# Minibinder variants against a DUF4176 domain-containing protein

The target was a DUF4176 domain-containing protein.

Target sequence: MKDLLPIGSVVTLKEGTKRLMIIGRLQQNVRTKKVYDYAGCLWPEGYMDKDSCYVFDHEDIDCLYYIGLQDIEEFNFRFELDEMIKKTSQ

Starting binder: QSVREQYSTHMVNALYEEIKAQNPGKSTLTPEDVEDVLKQPFIRRMIRSKANIYYEFANEDEALDDDGDVTDEVLEENIAELKELLIERVAQ

Predicted complex (target, then binder):
Amino acid sequence: MKDLLPIGSVVTLKEGTKRLMIIGRLQQNVRTKKVYDYAGCLWPEGYMDKDSCYVFDHEDIDCLYYIGLQDIEEFNFRFELDEMIKKTSQ
Amino acid sequence: QSVREQYSTHMVNALYEEIKAQNPGKSTLTPEDVEDVLKQPFIRRMIRSKANIYYEFANEDEALDDDGDVTDEVLEENIAELKELLIERVAQ
């Protein structure tokens, strides 16, 4: 199972220093149809508009500063995400 | 607060609520109730999955096997720590 970070997690990317808060997982770019592991907004600003949001993959993450809420409900959803990744990893 | 402390806090709270949910109407939870939940395969899979995240970002590669899963030894250490915290929690 691919262990994606829970939403609410705060990270930095290898190509930047600004912290991002993960707000979505398995996000598709509407133009290219590419599926990314994550969508994040700027931390601490939050979602303000489309220019404050980014998509990225797990391997793009450099540091983890805060791990989002992890409970059984969140874990059940991660299992569903893993099934979707298996279907789309072609 | 460190990622490890966040992980432990989140897991203890979530497991405590699950122990209560599996023992409805029971006013006093026991160490056996904690142990009964922690031995369930789904619960152990959840604990392993969240431990995988912690060790990946802690750069402790020796804790992970070739598939990126924490070893059984690391998993049991994490479960033992959670068990101790949960038993203390139910004893209050």
């Amino acid at each position: 199972m691919k262990d994606l970070l829970p939403i609410g997690s705060v990270v930095t990317l290898k190509e930047g220093t600004k912290r991002l808060m993960i707000i979505g997982r398995l996000q598709q770019n509407v133009r290219t149809k590419k599926v990314y592991d994550y969508a994040g907004c700027l931390w601490p600003e939050g979602y303000m508009d489309k220019d404050s949001c980014y998509v990225f993959d797990h391997e793009d993450i450099d540091c983890l500063y805060y791990i989002g809420l992890q409970d059984i409900e969140e874990f059940n959803f991660r299992f569903e995400l893993d099934e979707m990744i298996k279907k789309t990893s072609q | 607060q460190s990622v490890r402390e966040q992980y432990s806090t989140h897991m203890v709270n979530a497991l405590y609520e699950e122990i209560k949910a599996q023992n409805p109407g029971k006013s006093t939870l026991t160490p056996e109730d904690v142990e009964d939940v922690l031995k369930q395969p789904f619960i152990r899979r959840m604990i392993r999955s969240k431990a995988n995240i912690y060790y990946e970002f802690a750069n402790e590669d020796e804790a992970l096997d070739d598939d990126g899963d924490v070893t059984d030894e690391v998993l049991e250490e994490n479960i033992a720590e959670l068990k101790e915290l949960l038993i203390e929690r139910v004893a209050q």

All structures and effects on binding here were computed rather than measured, with each outcome resting on how a structure prediction model judged the interface.

## 1. F57D

Phe57, in the binder's third helix, rested against the target's Leu5, His58, Ile61 and Leu64. The F57D variant's predicted grip was looser than before, so the starting design stayed. No reliable placement emerged for this variant, but a short, charged aspartate is probably a poor cover for such a hydrophobic patch.

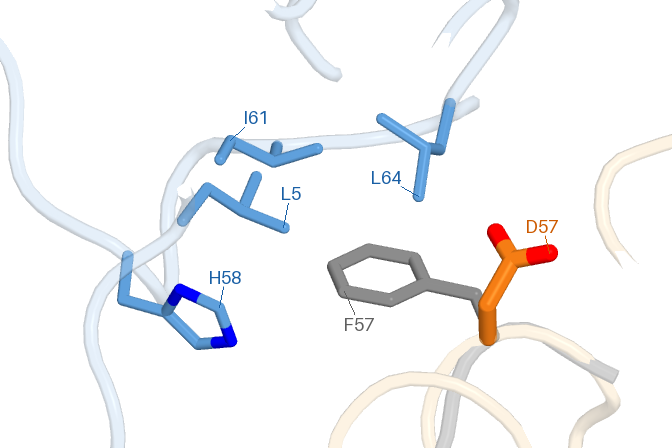
F57D near target Leu5, His58, Ile61 and Leu64, with the old side chain gray, the new one orange and target residues blue. Dashes in these pictures mark polar contacts in a single prediction; some don't hold up in repeat predictions, and the text doesn't count them.

## 2. V3L

Val3, in the binder's first helix, only grazed target Leu64, Tyr65 and Ile67. All told, V3L was predicted to bind more strongly, and it was carried forward. Leucine settled against target Leu64 and Ile67, suggesting that its extra reach closed a gap between nonpolar surfaces.

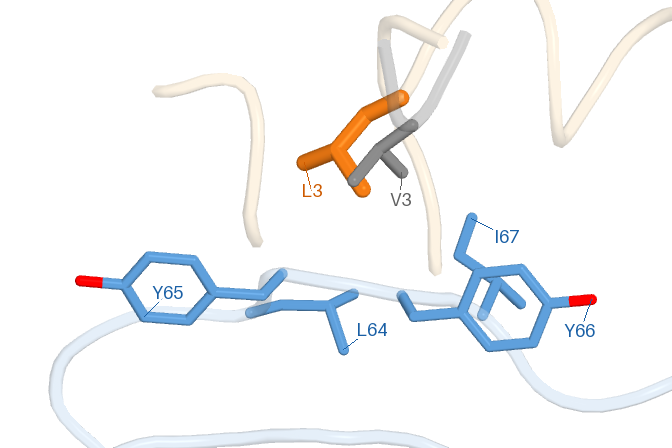
V3L beside target Leu64, Tyr65, Tyr66 and Ile67.

## 3. L15I

The binder's Leu15, in helix 1, had no lasting contact with the target. The modelled L15I interface was far better than that of the best design so far, and the mutation was kept.

Isoleucine made no lasting contact either. Elsewhere, binder His10, Phe42 and Arg45 gained packing with target Leu69, Asn76 and Phe75, respectively, and binder Lys50 no longer sat near the like-charged target Arg78. Hydrogen bonds to target Gly68 and Arg78 were lost. The branched side chain may have adjusted how the helices sat, though no direct contact explains the gain.

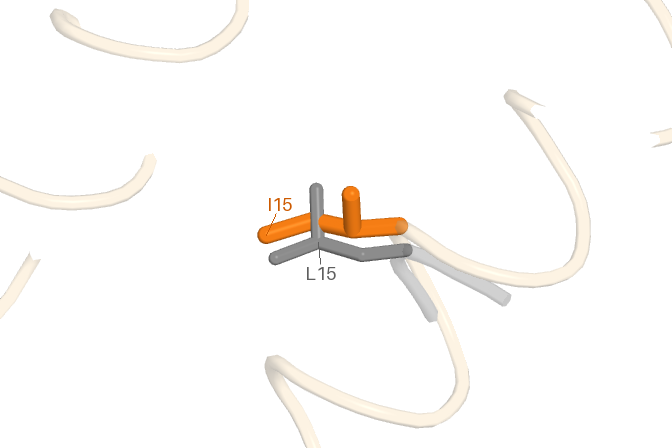
L15I, with no target residue near enough to draw.

## 4. M46K

Met46, in binder helix 3, lay against target Ile72 and Phe75. The computed grip of M46K was far looser, and methionine stayed. Lysine touched target Phe75 and Phe79 and hydrogen-bonded to Asn76, but left Ile72, while binder Phe42 lost contacts. The new bond probably could not repay the cost of placing a charge among hydrophobic side chains.

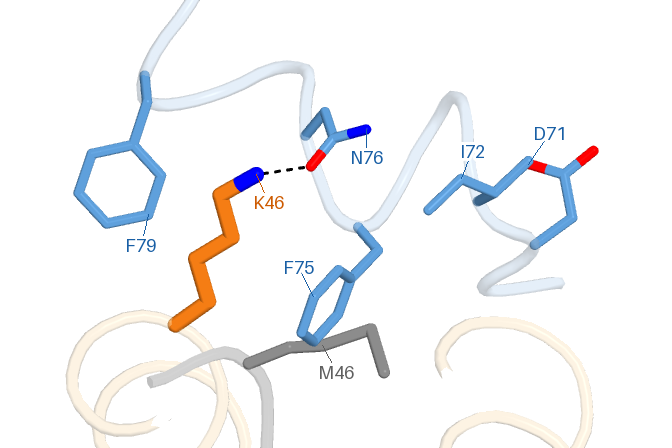
M46K among target Ile72, Phe75, Asn76 and Phe79.

## 5. K50A

The binder's Lys50, also in helix 3, touched target Gln70 and formed a salt bridge with Glu74. Overall, K50A was expected to bind more strongly, and it joined V3L and L15I.

Alanine and binder Met11 both met target Phe75, while binder Phe42 and Arg45 left that ring. Binder Ser49 regained its hydrogen bond to target Arg78. A small side chain may have let Phe75 sit more snugly, outweighing the lost salt bridge.

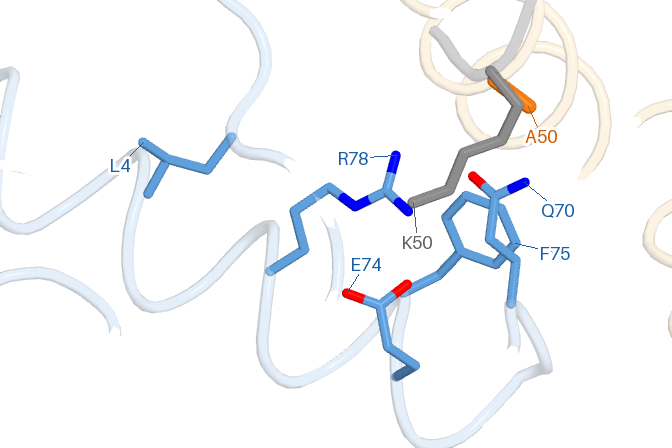
K50A with target Gln70, Glu74, Phe75 and Arg78.

## 6. H10Q

His10, in binder helix 1, contacted target Ile67, Leu69 and Gln70, hydrogen-bonding to the last. The predicted H10Q interface was about equal to that of the best design so far, so histidine remained. Glutamine kept the Gln70 bond and added others to the target backbone at Ile67 and Gly68, perhaps offsetting its reduced packing.

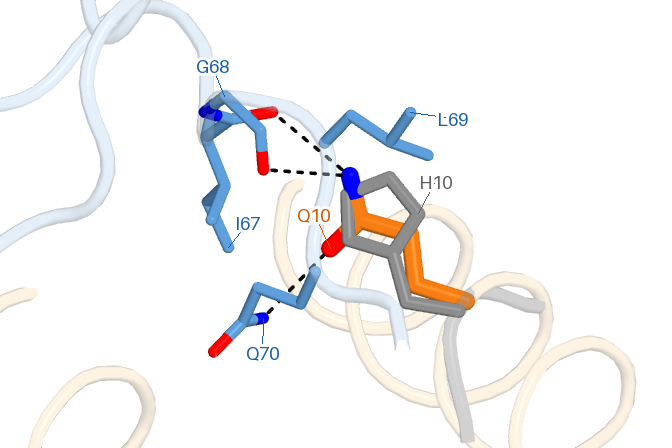
H10Q alongside target Ile67, Gly68, Leu69 and Gln70.

## 7. F57Y

Binder Phe57 still covered target Leu5, His58, Ile61 and Leu64. The modelled grip of F57Y was neither noticeably tighter nor looser, and the mutation was not kept. Tyrosine held only Ile61 and Leu64. Given the aspartate result, an aromatic ring over those two residues may supply most of what this patch needs.

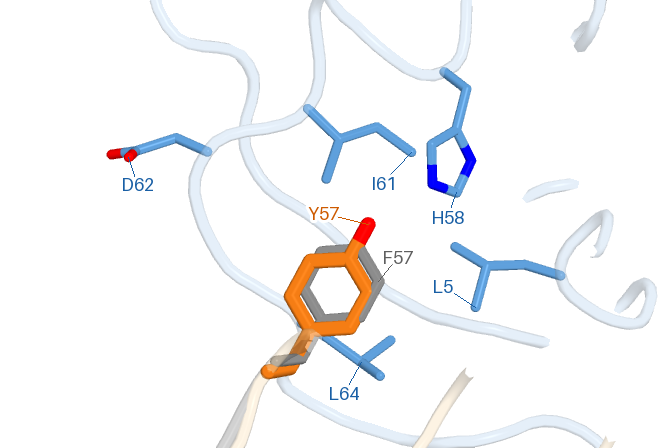
F57Y near target Leu5, His58, Ile61 and Leu64.

## 8. A50I

Ala50, in binder helix 3, sat against target Phe75. On balance, A50I was predicted to bind far more weakly and was dropped. Isoleucine touched target Gln70 instead, binder Met11 lost Phe75, and binder Phe42 and Ser49 lost target Phe79. Since both lysine and isoleucine trailed alanine, small size seemed to matter more than hydrophobicity.

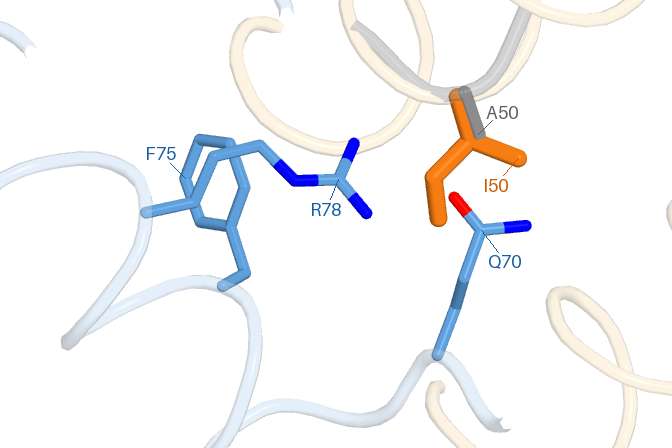
A50I with target Gln70, Phe75 and Arg78.

## 9. F42V

Phe42, in binder helix 3, leaned on target Phe79. The computed F42V interface roughly matched that of the best design so far, which stayed unchanged. Valine had no persistent target contact, and binder Phe57 lost target Leu5. However, binder Met46 picked up Phe79, possibly covering for the missing ring.

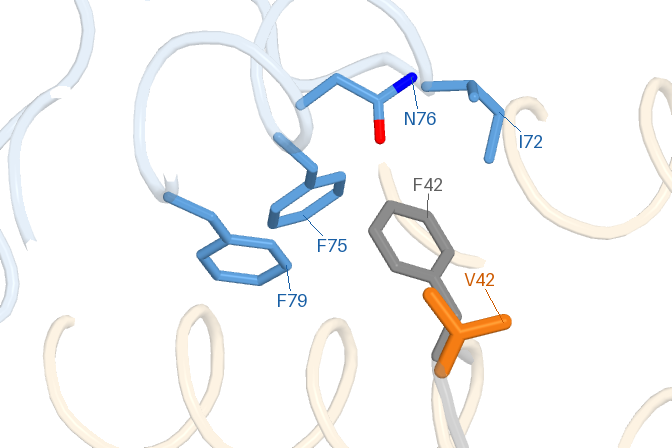
F42V with target Ile72, Phe75, Asn76 and Phe79.

## 10. L3Y

Leu3, early in binder helix 1, nestled against target Leu64 and Ile67. The L3Y variant's predicted grip was looser, so leucine stayed. Tyrosine touched the same pair, leaving the decline unexplained by contacts. Leucine may simply fit better than either the shorter valine or a bulky ring.

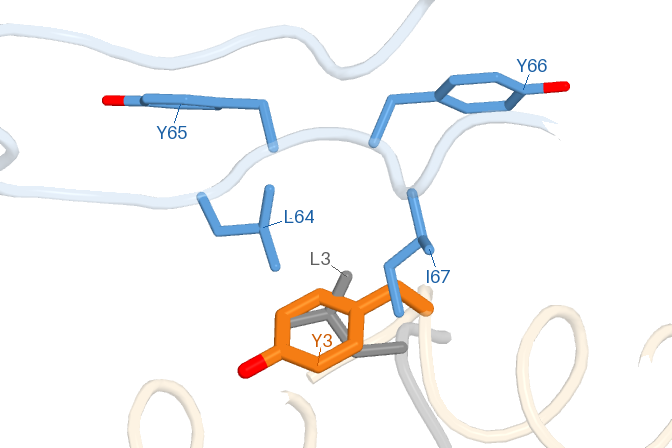
L3Y beside target Leu64, Tyr65, Tyr66 and Ile67.

## 11. A14V

Ala14, in binder helix 1, touched target Asp71. All told, A14V was computed to bind far more weakly and was set aside. Valine reached target Ile72 as well, while binder His10 traded its hydrogen bond with target Gln70 for bonds to the Ile67 and Gly68 backbone. The added bulk may have nudged the helix out of position.

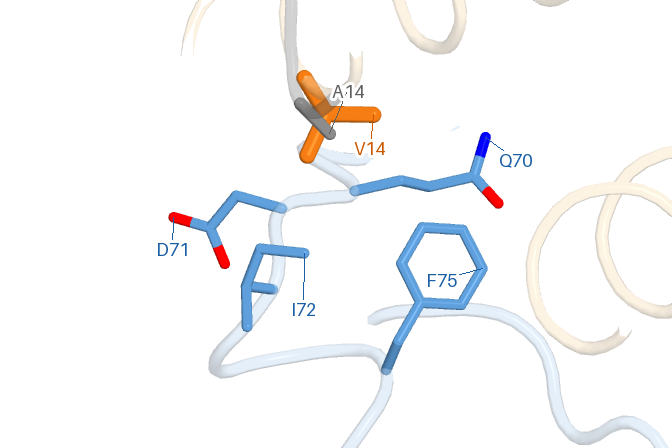
A14V near target Gln70, Asp71, Ile72 and Phe75.

## 12. H10I

Binder His10 lay along target Ile67, Leu69 and Gln70, with a hydrogen bond to Gln70. The modelled H10I interface was worse than that of the best design so far, and histidine was retained. Isoleucine still touched Ile67 and Gln70 but lost Leu69 and the bond. Because glutamine had been tolerated without touching Leu69, hydrogen bonding looked like the important feature.

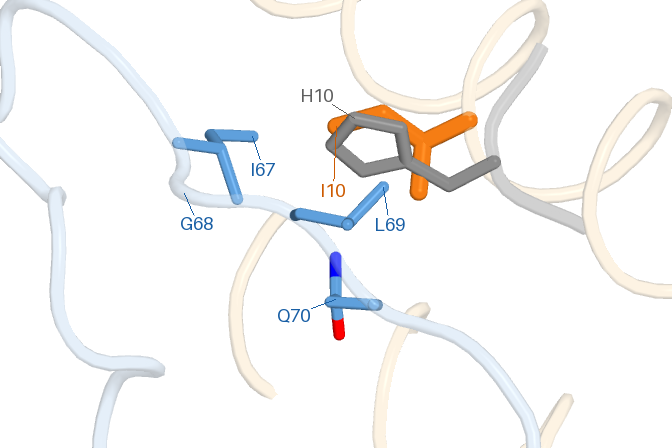
H10I alongside target Ile67, Gly68, Leu69 and Gln70.

## 13. D67Y

Asp67, in a binder loop, just brushed target Met1. The expected grip of D67Y was essentially unchanged, and aspartate stayed. The new residue formed a backbone-to-backbone hydrogen bond with Met1. Such a bond needs no tyrosine ring and probably adds little at the end of a chain.

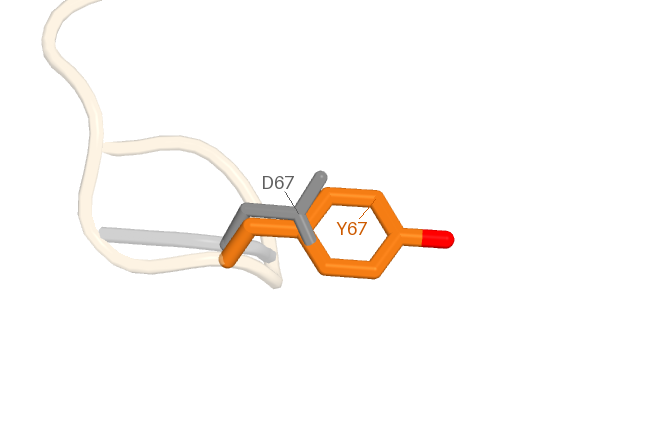
D67Y, with no target residue close enough to appear.

## 14. R45H

Arg45, in binder helix 3, contacted target Phe79 and sat near the similarly charged target Lys86. Overall, R45H was predicted to bind about as well and was not adopted. Histidine kept the Phe79 contact without the charge pairing, which suggests that any repulsion had cost little.

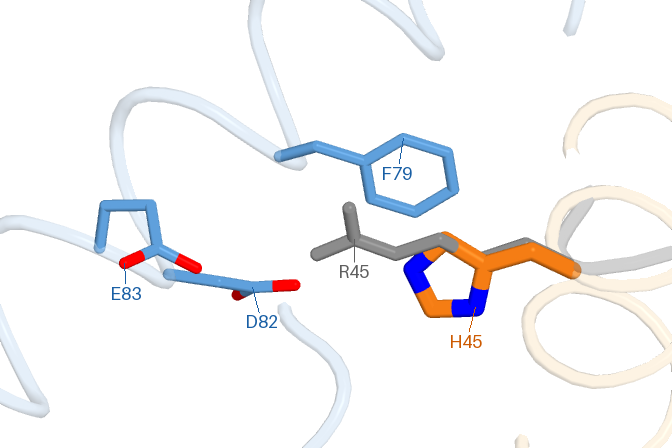
R45H with target Phe79, Asp82 and Glu83.

## 15. Q6F

Gln6, in binder helix 1, rested on target Tyr66 and hydrogen-bonded to the backbone of Ile67. The computed Q6F interface was far worse than that of the best design so far, so glutamine stayed. Phenylalanine touched both residues but could not make the bond, and binder His10 switched its own bond from target Gln70 to Gly68. Covering a polar backbone group while removing its partner was probably costly.

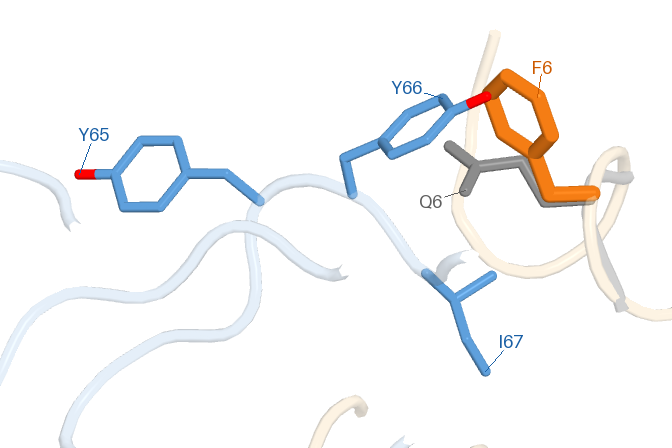
Q6F beside target Tyr65, Tyr66 and Ile67.

## 16. A14L

Binder Ala14 had target Asp71 as its only partner. The A14L variant's modelled grip was looser, and alanine remained. Leucine added target Phe75, but binder His10 lost its packing with target Ile67 and Leu69 and bonded to Gln70 through the backbone instead. Both larger residues at position 14 disturbed His10, pointing to limited room.

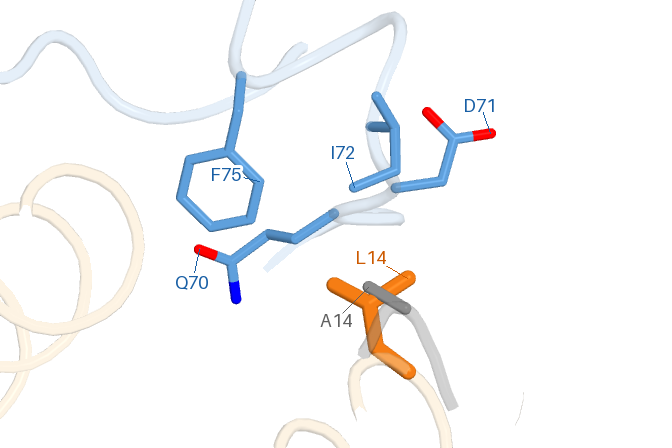
A14L near target Gln70, Asp71, Ile72 and Phe75.

## 17. E56T

Glu56, in binder helix 3, touched and hydrogen-bonded to target His58. On balance, E56T was expected to bind about the same, and it was not kept. Threonine made no sustained target contact, so the original bond was probably worth little, perhaps because water competes for it.

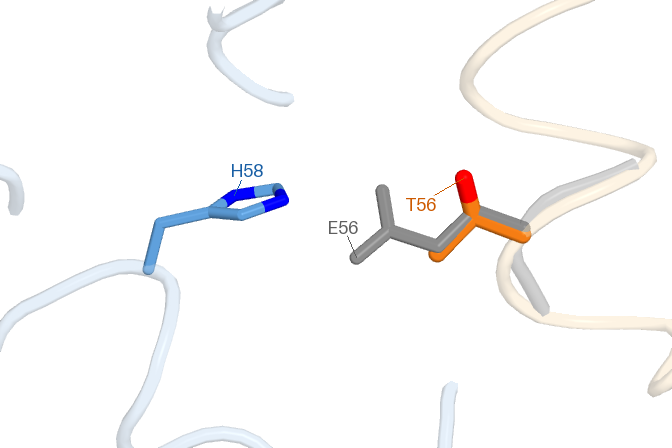
E56T with target His58.

## What the predictions favor

The best design overall carried V3L, L15I and K50A. Its interface was confidently modelled and was predicted to be far better than the starting one.

Final binder: QSLREQYSTHMVNAIYEEIKAQNPGKSTLTPEDVEDVLKQPFIRRMIRSAANIYYEFANEDEALDDDGDVTDEVLEENIAELKELLIERVAQ

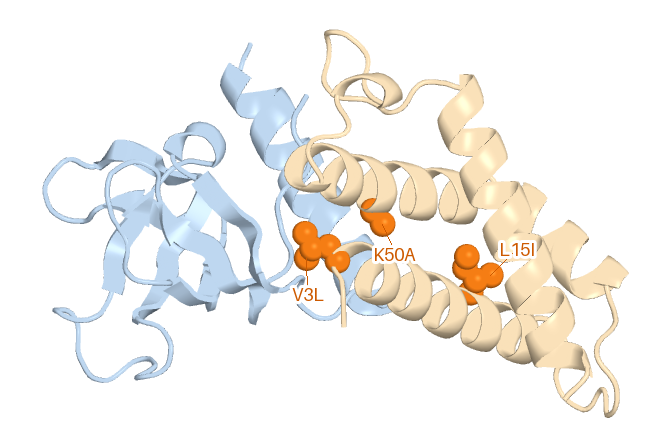
The final complex, with the target pale blue, the binder pale orange and the mutated side chains as orange spheres.

On binder helix 1, the predictions favored leucine at position 3 against target Leu64 and Ile67, followed by hydrogen-bonding side chains along target Ile67 to Gln70: glutamine at 6, and histidine or glutamine at 10. They preferred alanine at 14 and isoleucine at 15, the latter apparently acting indirectly.

On binder helix 3, they favored nonpolar methionine at 46 and a small alanine at 50 around target Phe75, plus an aromatic ring at 57 over target Ile61 and Leu64. Binder positions 42, 45 and 56, like 67 in the loop, each tolerated the one replacement tried.

The predictions argued against a charge at binder position 46 or 57, extra bulk at 14 or 50, a large ring at 3, and hydrophobic replacements for the hydrogen-bonding residues at 6 and 10.